# A nanobody on the helical face of a YlbF family regulator

The nanobody covered a helical surface of a bacterial YlbF family regulator, where a patch of aromatic and aliphatic side chains lay among amides, acidic groups and a few basic residues. All structures and binding outcomes here were computed, and none was measured experimentally.

Target sequence: MDVIELTRELGKAIQQDDRYIAYNLAKQVNDNDEELQKQIDRFSQLRGELGSAMSAEEPDKDKIGELDKEIKDLYQKIMKNQNMVVFQGAQQALESLISNVQQIISLCANGEDPDTCQPSTGGCSGSCSTCGGCS

Starting nanobody: EVQLVESGGGVVQPGGSLRLSCAASGFTPSFRFMYWYRQAAGIERELIASIRYGGRTEYVDSVKGRFTISRDNSENTMYLQMNSLRAEDTGLYYCAAARNFVLSPDDYYWGQGTLVTVSS

Predicted complex (target, then binder):
Amino acid sequence: MDVIELTRELGKAIQQDDRYIAYNLAKQVNDNDEELQKQIDRFSQLRGELGSAMSAEEPDKDKIGELDKEIKDLYQKIMKNQNMVVFQGAQQALESLISNVQQIISLCANGEDPDTCQPSTGGCSGSCSTCGGCS
Amino acid sequence: EVQLVESGGGVVQPGGSLRLSCAASGFTPSFRFMYWYRQAAGIERELIASIRYGGRTEYVDSVKGRFTISRDNSENTMYLQMNSLRAEDTGLYYCAAARNFVLSPDDYYWGQGTLVTVSS
């Protein structure tokens, strides 16, 4: 069987996976929560205002403090929003699946046994002076 | 591995235009949040524009109406169209991205920056 044809079948299997379906449903619900989306917009605006206020020729310490408090308060509201919580969990689950798929493909391309090779736990991913498996 | 690479910076006269690009690498559209920051000499980086997957955008007041952020999710690429450039727009422009909503920009993935100089 052709390797590219198998890869297309893998793509179809990914789109049928419950993690993919759940991610897309959760994304739709998150994107349609107008209050949440306006809060995220407001957070970005406040971050920009804080940066400008801190860069002013004569910084207004009271304004900076008020912006910082508002940013932190808004962050807490956003992170407690149930649609945000569900979306981020679904995103994590799908991304973990895709990461495992990519790692197996890479291990096989480097000569590991397809039947027994295992994706890393992710604990040493990137930079890890104590893990011994990071280069 | 996640990598962000900016391009499109240069020297331009006041009133001119530049288009910055940020190419992000990754499997699937993993970045829900992408941003442009700028840093003038001796000043901290400041957020100037943001875009989310699906195209929802925000701008700081100093660039509204002059700058347009956009993204092409199929290429995982973000753009910043800068029109009516002013001397105060001079600085190092950074691309940033996040998979999740996070409090601190220190947790973003960051590019290395592209220099924009607006001078006569």

Numbering ran sequentially along each chain, without an antibody scheme. Each variant was built on and compared with the current lead, initially the starting nanobody.

## 1. F31→M/V102→G

This variant scored far below the starting design and yielded no reliable model of the complex. Previously, F31 in CDR1 had no steady partner, and V102 in CDR3 only grazed target F43 and Y75. Those contacts explained little, though glycine may have loosened CDR3.

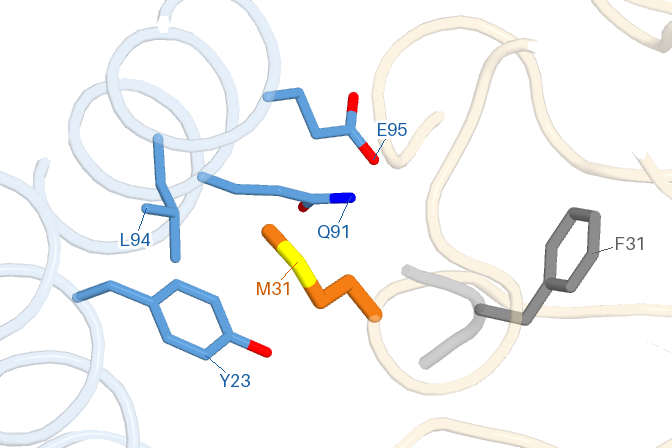
F31→M near target Y23, Q91 and L94, with the old side chain gray, the new one orange and target residues blue. These views use one predicted model apiece and draw its polar contacts as dashes; only those that persist from model to model count as bonds in the text.

## 2. R32→Y/F101→I

The pair came out ahead in the prediction and became the current lead. In CDR1, tyrosine gave up arginine's contacts with target N30, D31 and F87 and merely brushed E95. In CDR3, isoleucine kept the hydrophobic packing against target F43, Y75, I78 and M79, losing I40. Binder F31 also engaged target Y23, Q91 and L94, suggesting that CDR1 had settled more favorably.

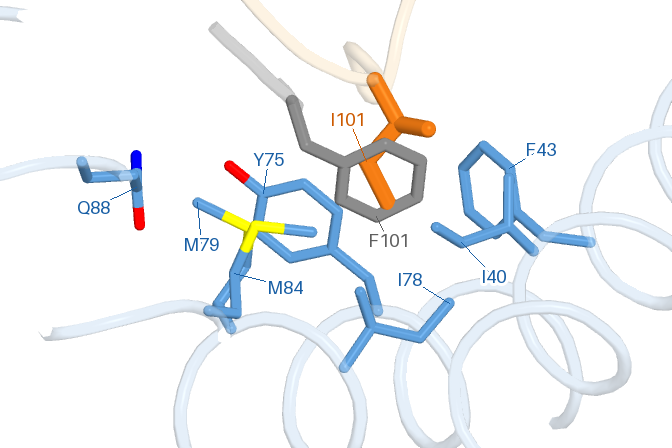
F101→I among target I40, F43, Y75, I78 and M79.

## 3. R56→S/V102→L

These mutations were predicted to diminish binding sharply, and the nanobody could not be placed with confidence. R56 in CDR2 had formed salt bridges with target E34 and D41, while the V102 backbone had hydrogen-bonded to target R47. Either the lost charge or leucine's different shape could have been responsible.

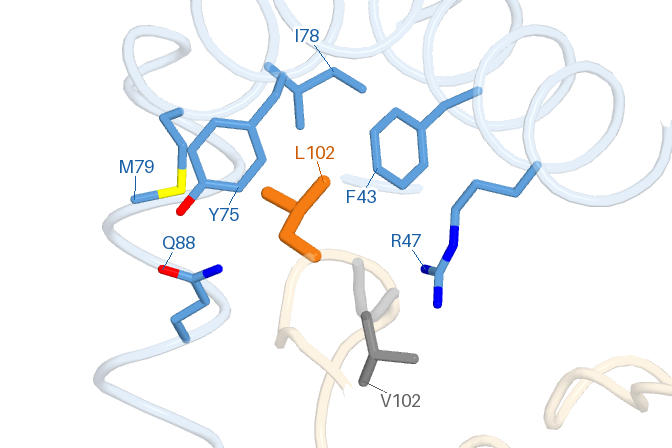
V102→L beside target F43, R47 and Y75.

## 4. F31→L/I101→L

The double leucine variant scored level with the current lead, which was retained. L31 kept target Y23, Q91 and E95 but lost L94. L101 exchanged target M79 for I40 and added a backbone hydrogen bond to Y75. Both sites apparently accommodated another sizeable hydrophobic residue.

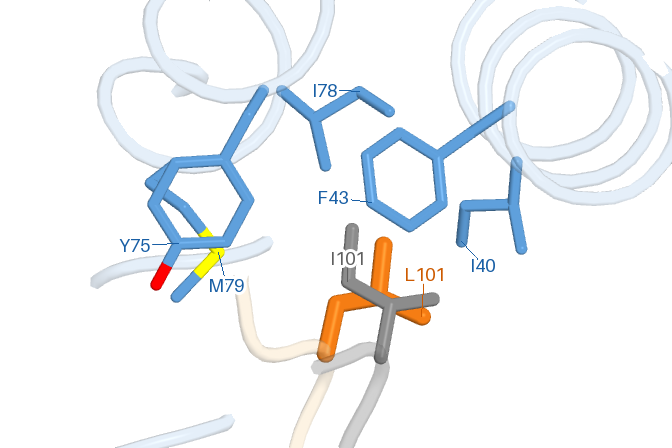
I101→L among target I40, F43, Y75 and I78.

## 5. N100→G/I101→V

This combination came out behind in the prediction. Glycine lost the packing of N100 against target M79 and M84, while valine reached I40 but left M79. Binder Y53, R99 and L103 also lost hydrogen bonds, so trimming adjacent side chains may have unsettled the wider interface.

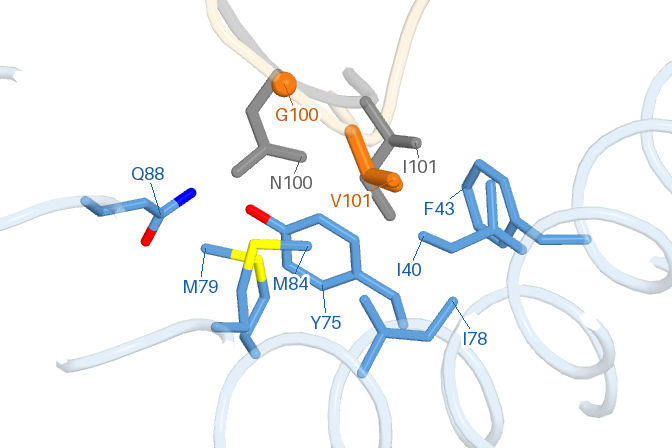
N100→G/I101→V near target F43, M79 and M84.

## 6. G54→N/P105→E

Predicted to boost binding, both mutations were carried forward. In CDR2, where glycine had scarcely reached target D31, asparagine hydrogen-bonded to D31 and Q37. In CDR3, glutamate preserved proline's packing against target R47 and added a salt bridge. Each supplied a complementary polar group, but their contributions were not separated.

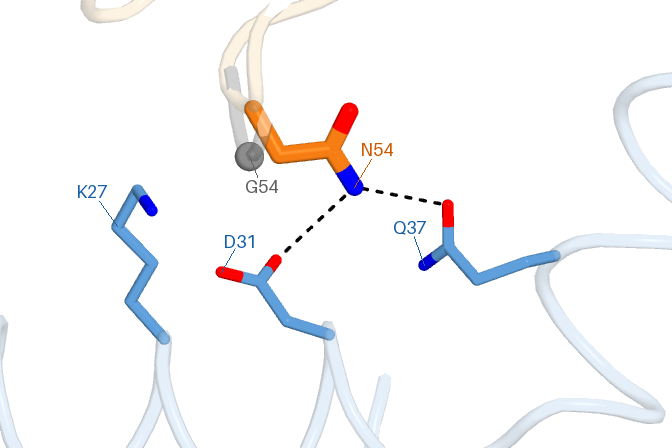
G54→N beside target K27, D31 and Q37.

## 7. F31→M/Y108→D

The variant fell far behind in the prediction. M31 retained all of phenylalanine's partners, and Y108 in CDR3 had only skimmed target R47, so little changed locally. However, binder V102 and L103 lost their backbone hydrogen bonds to that arginine. D108 made no steady contact and may have disturbed the loop indirectly.

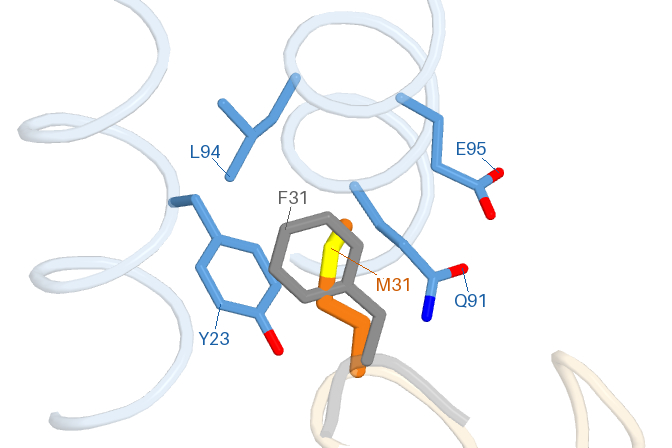
F31→M among target Y23, Q91, L94 and E95.

## 8. Y53→F/L103→A

This pair scored far below the current lead, with no dependable binding geometry. Y53 in CDR2 had hydrogen-bonded to target N30 and Q37, which phenylalanine's side chain could not do. L103 had rested against target K72 and Y75, probably beyond alanine's reach. Either loss could have contributed.

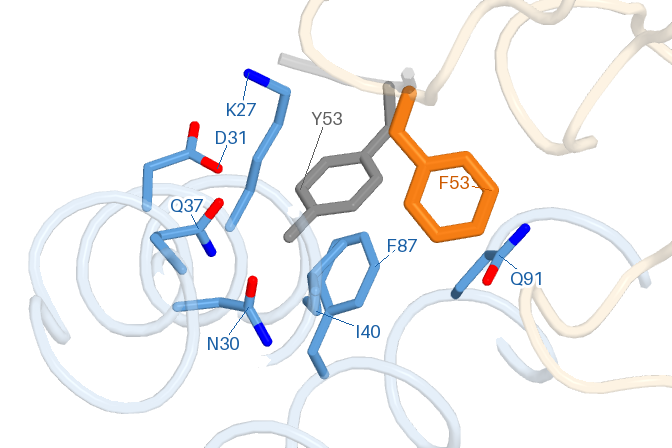
Y53→F near target N30, Q37 and F87.

## 9. F31→Y

Tyrosine left predicted binding essentially unchanged and was not adopted. It kept the packing against target Y23 and L94 and the backbone hydrogen bond to Q91, but lost E95. Its hydroxyl found no evident partner.

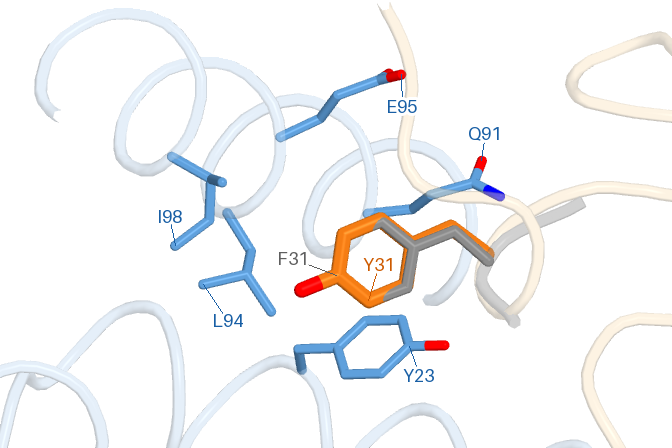
F31→Y beside target Y23, Q91 and L94.

## 10. R52→K/I101→D

Predicted binding diminished greatly with these mutations, and no trustworthy pose emerged. R52 in CDR2 had hydrogen-bonded to target Q37, touched I40 and paired with D41. Lysine at least conserved the charge, whereas D101 brought a carboxylate to a position facing target F43, Y75, I78 and M79. Burying that charge seemed the likelier problem, though it was not tested alone.

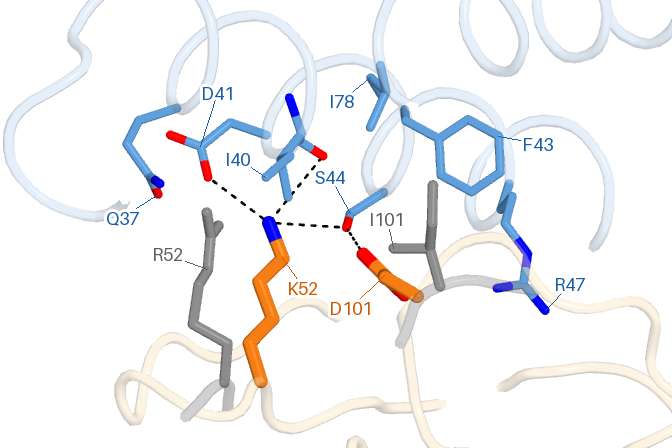
R52→K/I101→D near target Q37, D41, F43 and I78.

## 11. R99→L

This CDR3 mutation scored about even with the current lead, which stayed. Leucine forfeited the salt bridge to target E95 but kept the packing and backbone hydrogen bond with Q91. Either the bridge mattered little, or new contacts from binder E46 and E58 compensated.

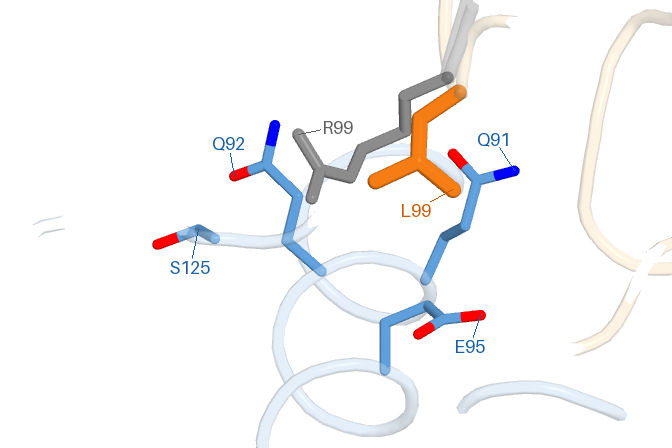
R99→L beside target Q91 and E95.

## 12. R99→E/N100→T

The pair came out neither ahead nor behind in the prediction and was set aside. Despite the charge reversal, E99 kept its backbone hydrogen bond to target Q91. T100 left target M79 and M84 but still hydrogen-bonded to Q88. The backbone of binder position 99 thus appeared more important than its charge.

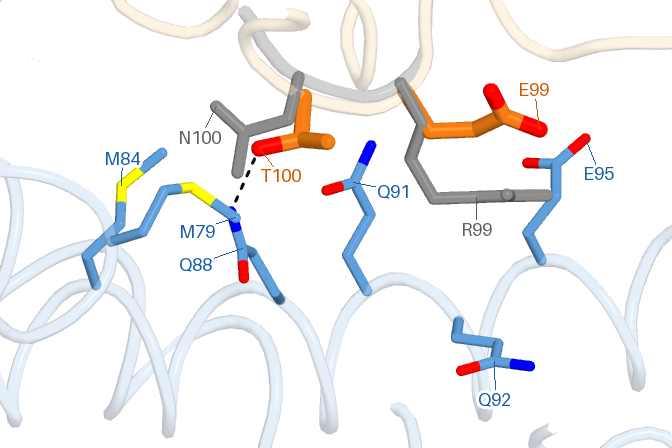
R99→E/N100→T near target M84, Q88, Q91 and E95.

## 13. Y53→F/R56→W

These mutations were predicted to diminish binding. F53 still leaned on target F87 but lost the hydrogen bonds to N30 and Q37. W56 stayed against target Q37 without the salt bridge to E34. Aromatic packing apparently did not make up for the polar interactions.

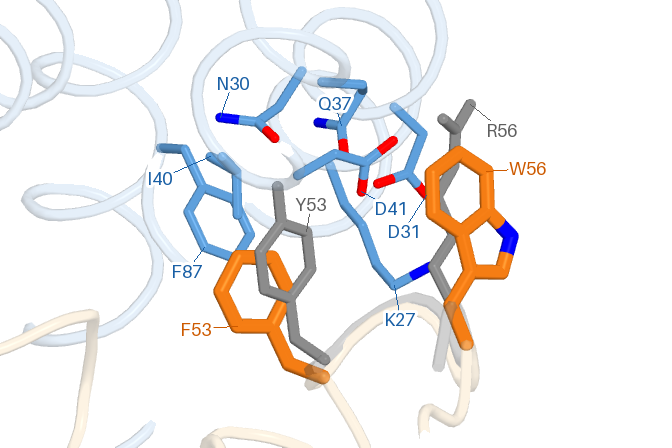
Y53→F/R56→W near target N30, Q37 and F87.

## 14. V102→T/Y108→D

This variant scored below the current lead. Both new residues made only glancing contact with the target, whose R47 lost its hydrogen bonds to the binder backbone at 102 and 103 and its salt bridge with binder E105. A new hydrogen bond from framework Y37 seemingly could not compensate.

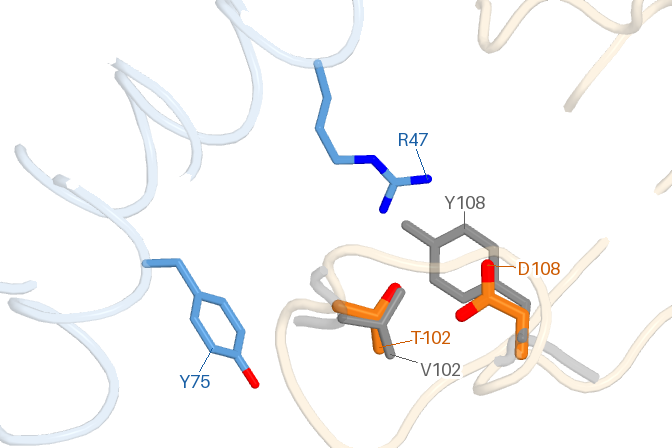
V102→T/Y108→D beside target R47 and Y75.

## 15. F31→M

On its own, methionine scored above the current lead and was kept. It retained target Y23 and L94 and the backbone hydrogen bond to Q91, while its packing shifted from E95 to Q91. The flexible chain may have fitted better than a rigid ring. This result pointed to V102→G and Y108→D as the likely liabilities in variants 1 and 7, although variant 1 had a different background.

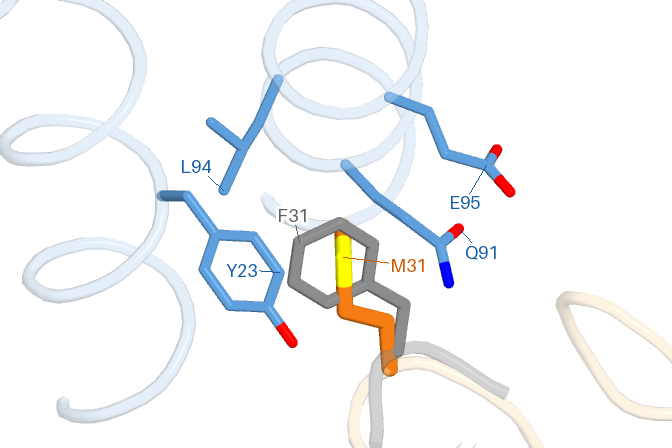
F31→M with target Y23, Q91, L94 and E95.

## 16. Y32→F/R56→Y

The prediction put this pair behind. F32 still touched target E95 but lacked the hydroxyl that by now hydrogen-bonded to it. Y56 hardly reached target Q37 and lost arginine's bonds to E34 and the D31 backbone. Again, removing polar partners from an acidic surface was a plausible cause.

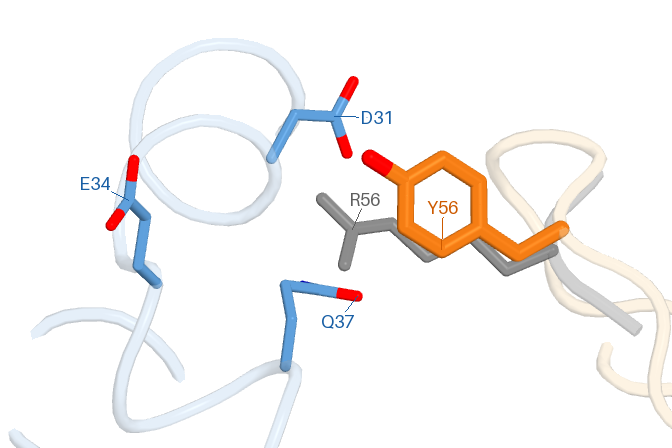
R56→Y near target D31, E34 and Q37.

## 17. Y32→R

Restoring arginine was predicted to diminish binding substantially. It formed a salt bridge with target E95, but binder M31 lost its backbone hydrogen bond to target Q91, and binder N100 left target M79. Tyrosine probably seated CDR1 better, which suggested that it had also contributed in variant 2.

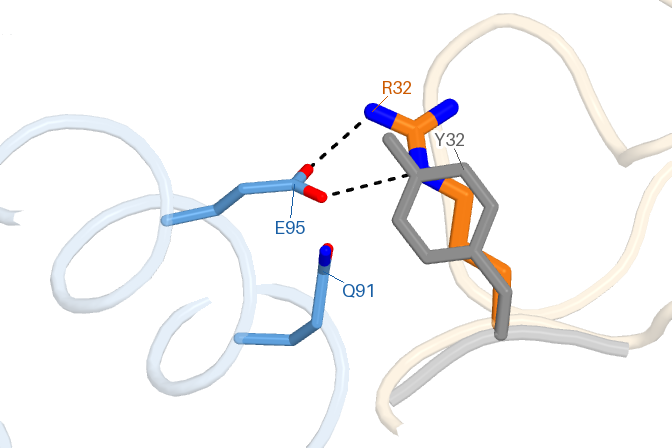
Y32→R beside target Q91 and E95.

## 18. R52→L/Y53→P

This variant scored on a par with the current lead and did not replace it. Hydrogen bonds to target N30 and Q37 and the salt bridge to D41 gave way to faint contacts. Binder R56 switched from target D31 and E34 to bond with Q37 and D41, perhaps compensating, but the contacts did not fully explain the tolerance.

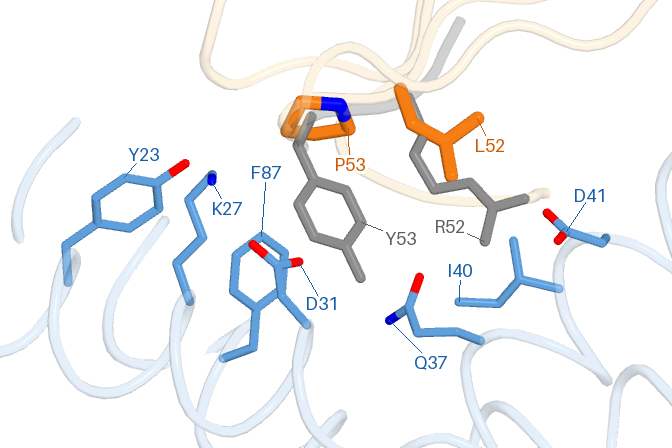
R52→L/Y53→P near target K27, Q37, I40 and D41.

## The final design and the target's preferences

The best design was variant 15, carrying F31→M/R32→Y/G54→N/F101→I/P105→E. It scored far above the start, with a confidently modelled interface.

Final nanobody: EVQLVESGGGVVQPGGSLRLSCAASGFTPSMYFMYWYRQAAGIERELIASIRYNGRTEYVDSVKGRFTISRDNSENTMYLQMNSLRAEDTGLYYCAAARNIVLSEDDYYWGQGTLVTVSS

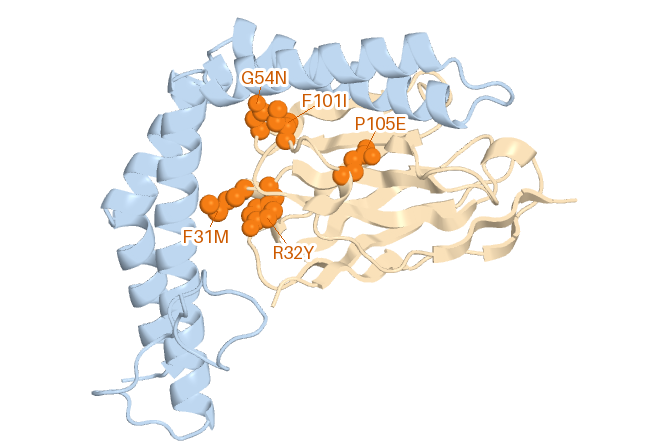
The final complex, with the target pale blue, the binder pale orange and side chains that differ from the start as orange spheres.

In CDR3, the predictions favored isoleucine or leucine at 101 against the hydrophobic patch around target F43, Y75 and I78. They also favored engaging target R47 through the V102 and L103 backbones and a glutamate at 105. In CDR1, they preferred methionine at 31 against target Y23, Q91 and L94, and tyrosine at 32 beside target E95. In CDR2, the favored designs offered N54 and R56 as polar partners for target D31, E34 and Q37, although neither position was varied alone.

Binder position 99 was permissive, and 52 and 53 tolerated one joint replacement. The predictions argued against arginine at 32 and, on the weaker evidence of paired mutations, against aspartate at 101 or 108, replacing R56 or V102, and cutting CDR3 side chains back to glycine or alanine.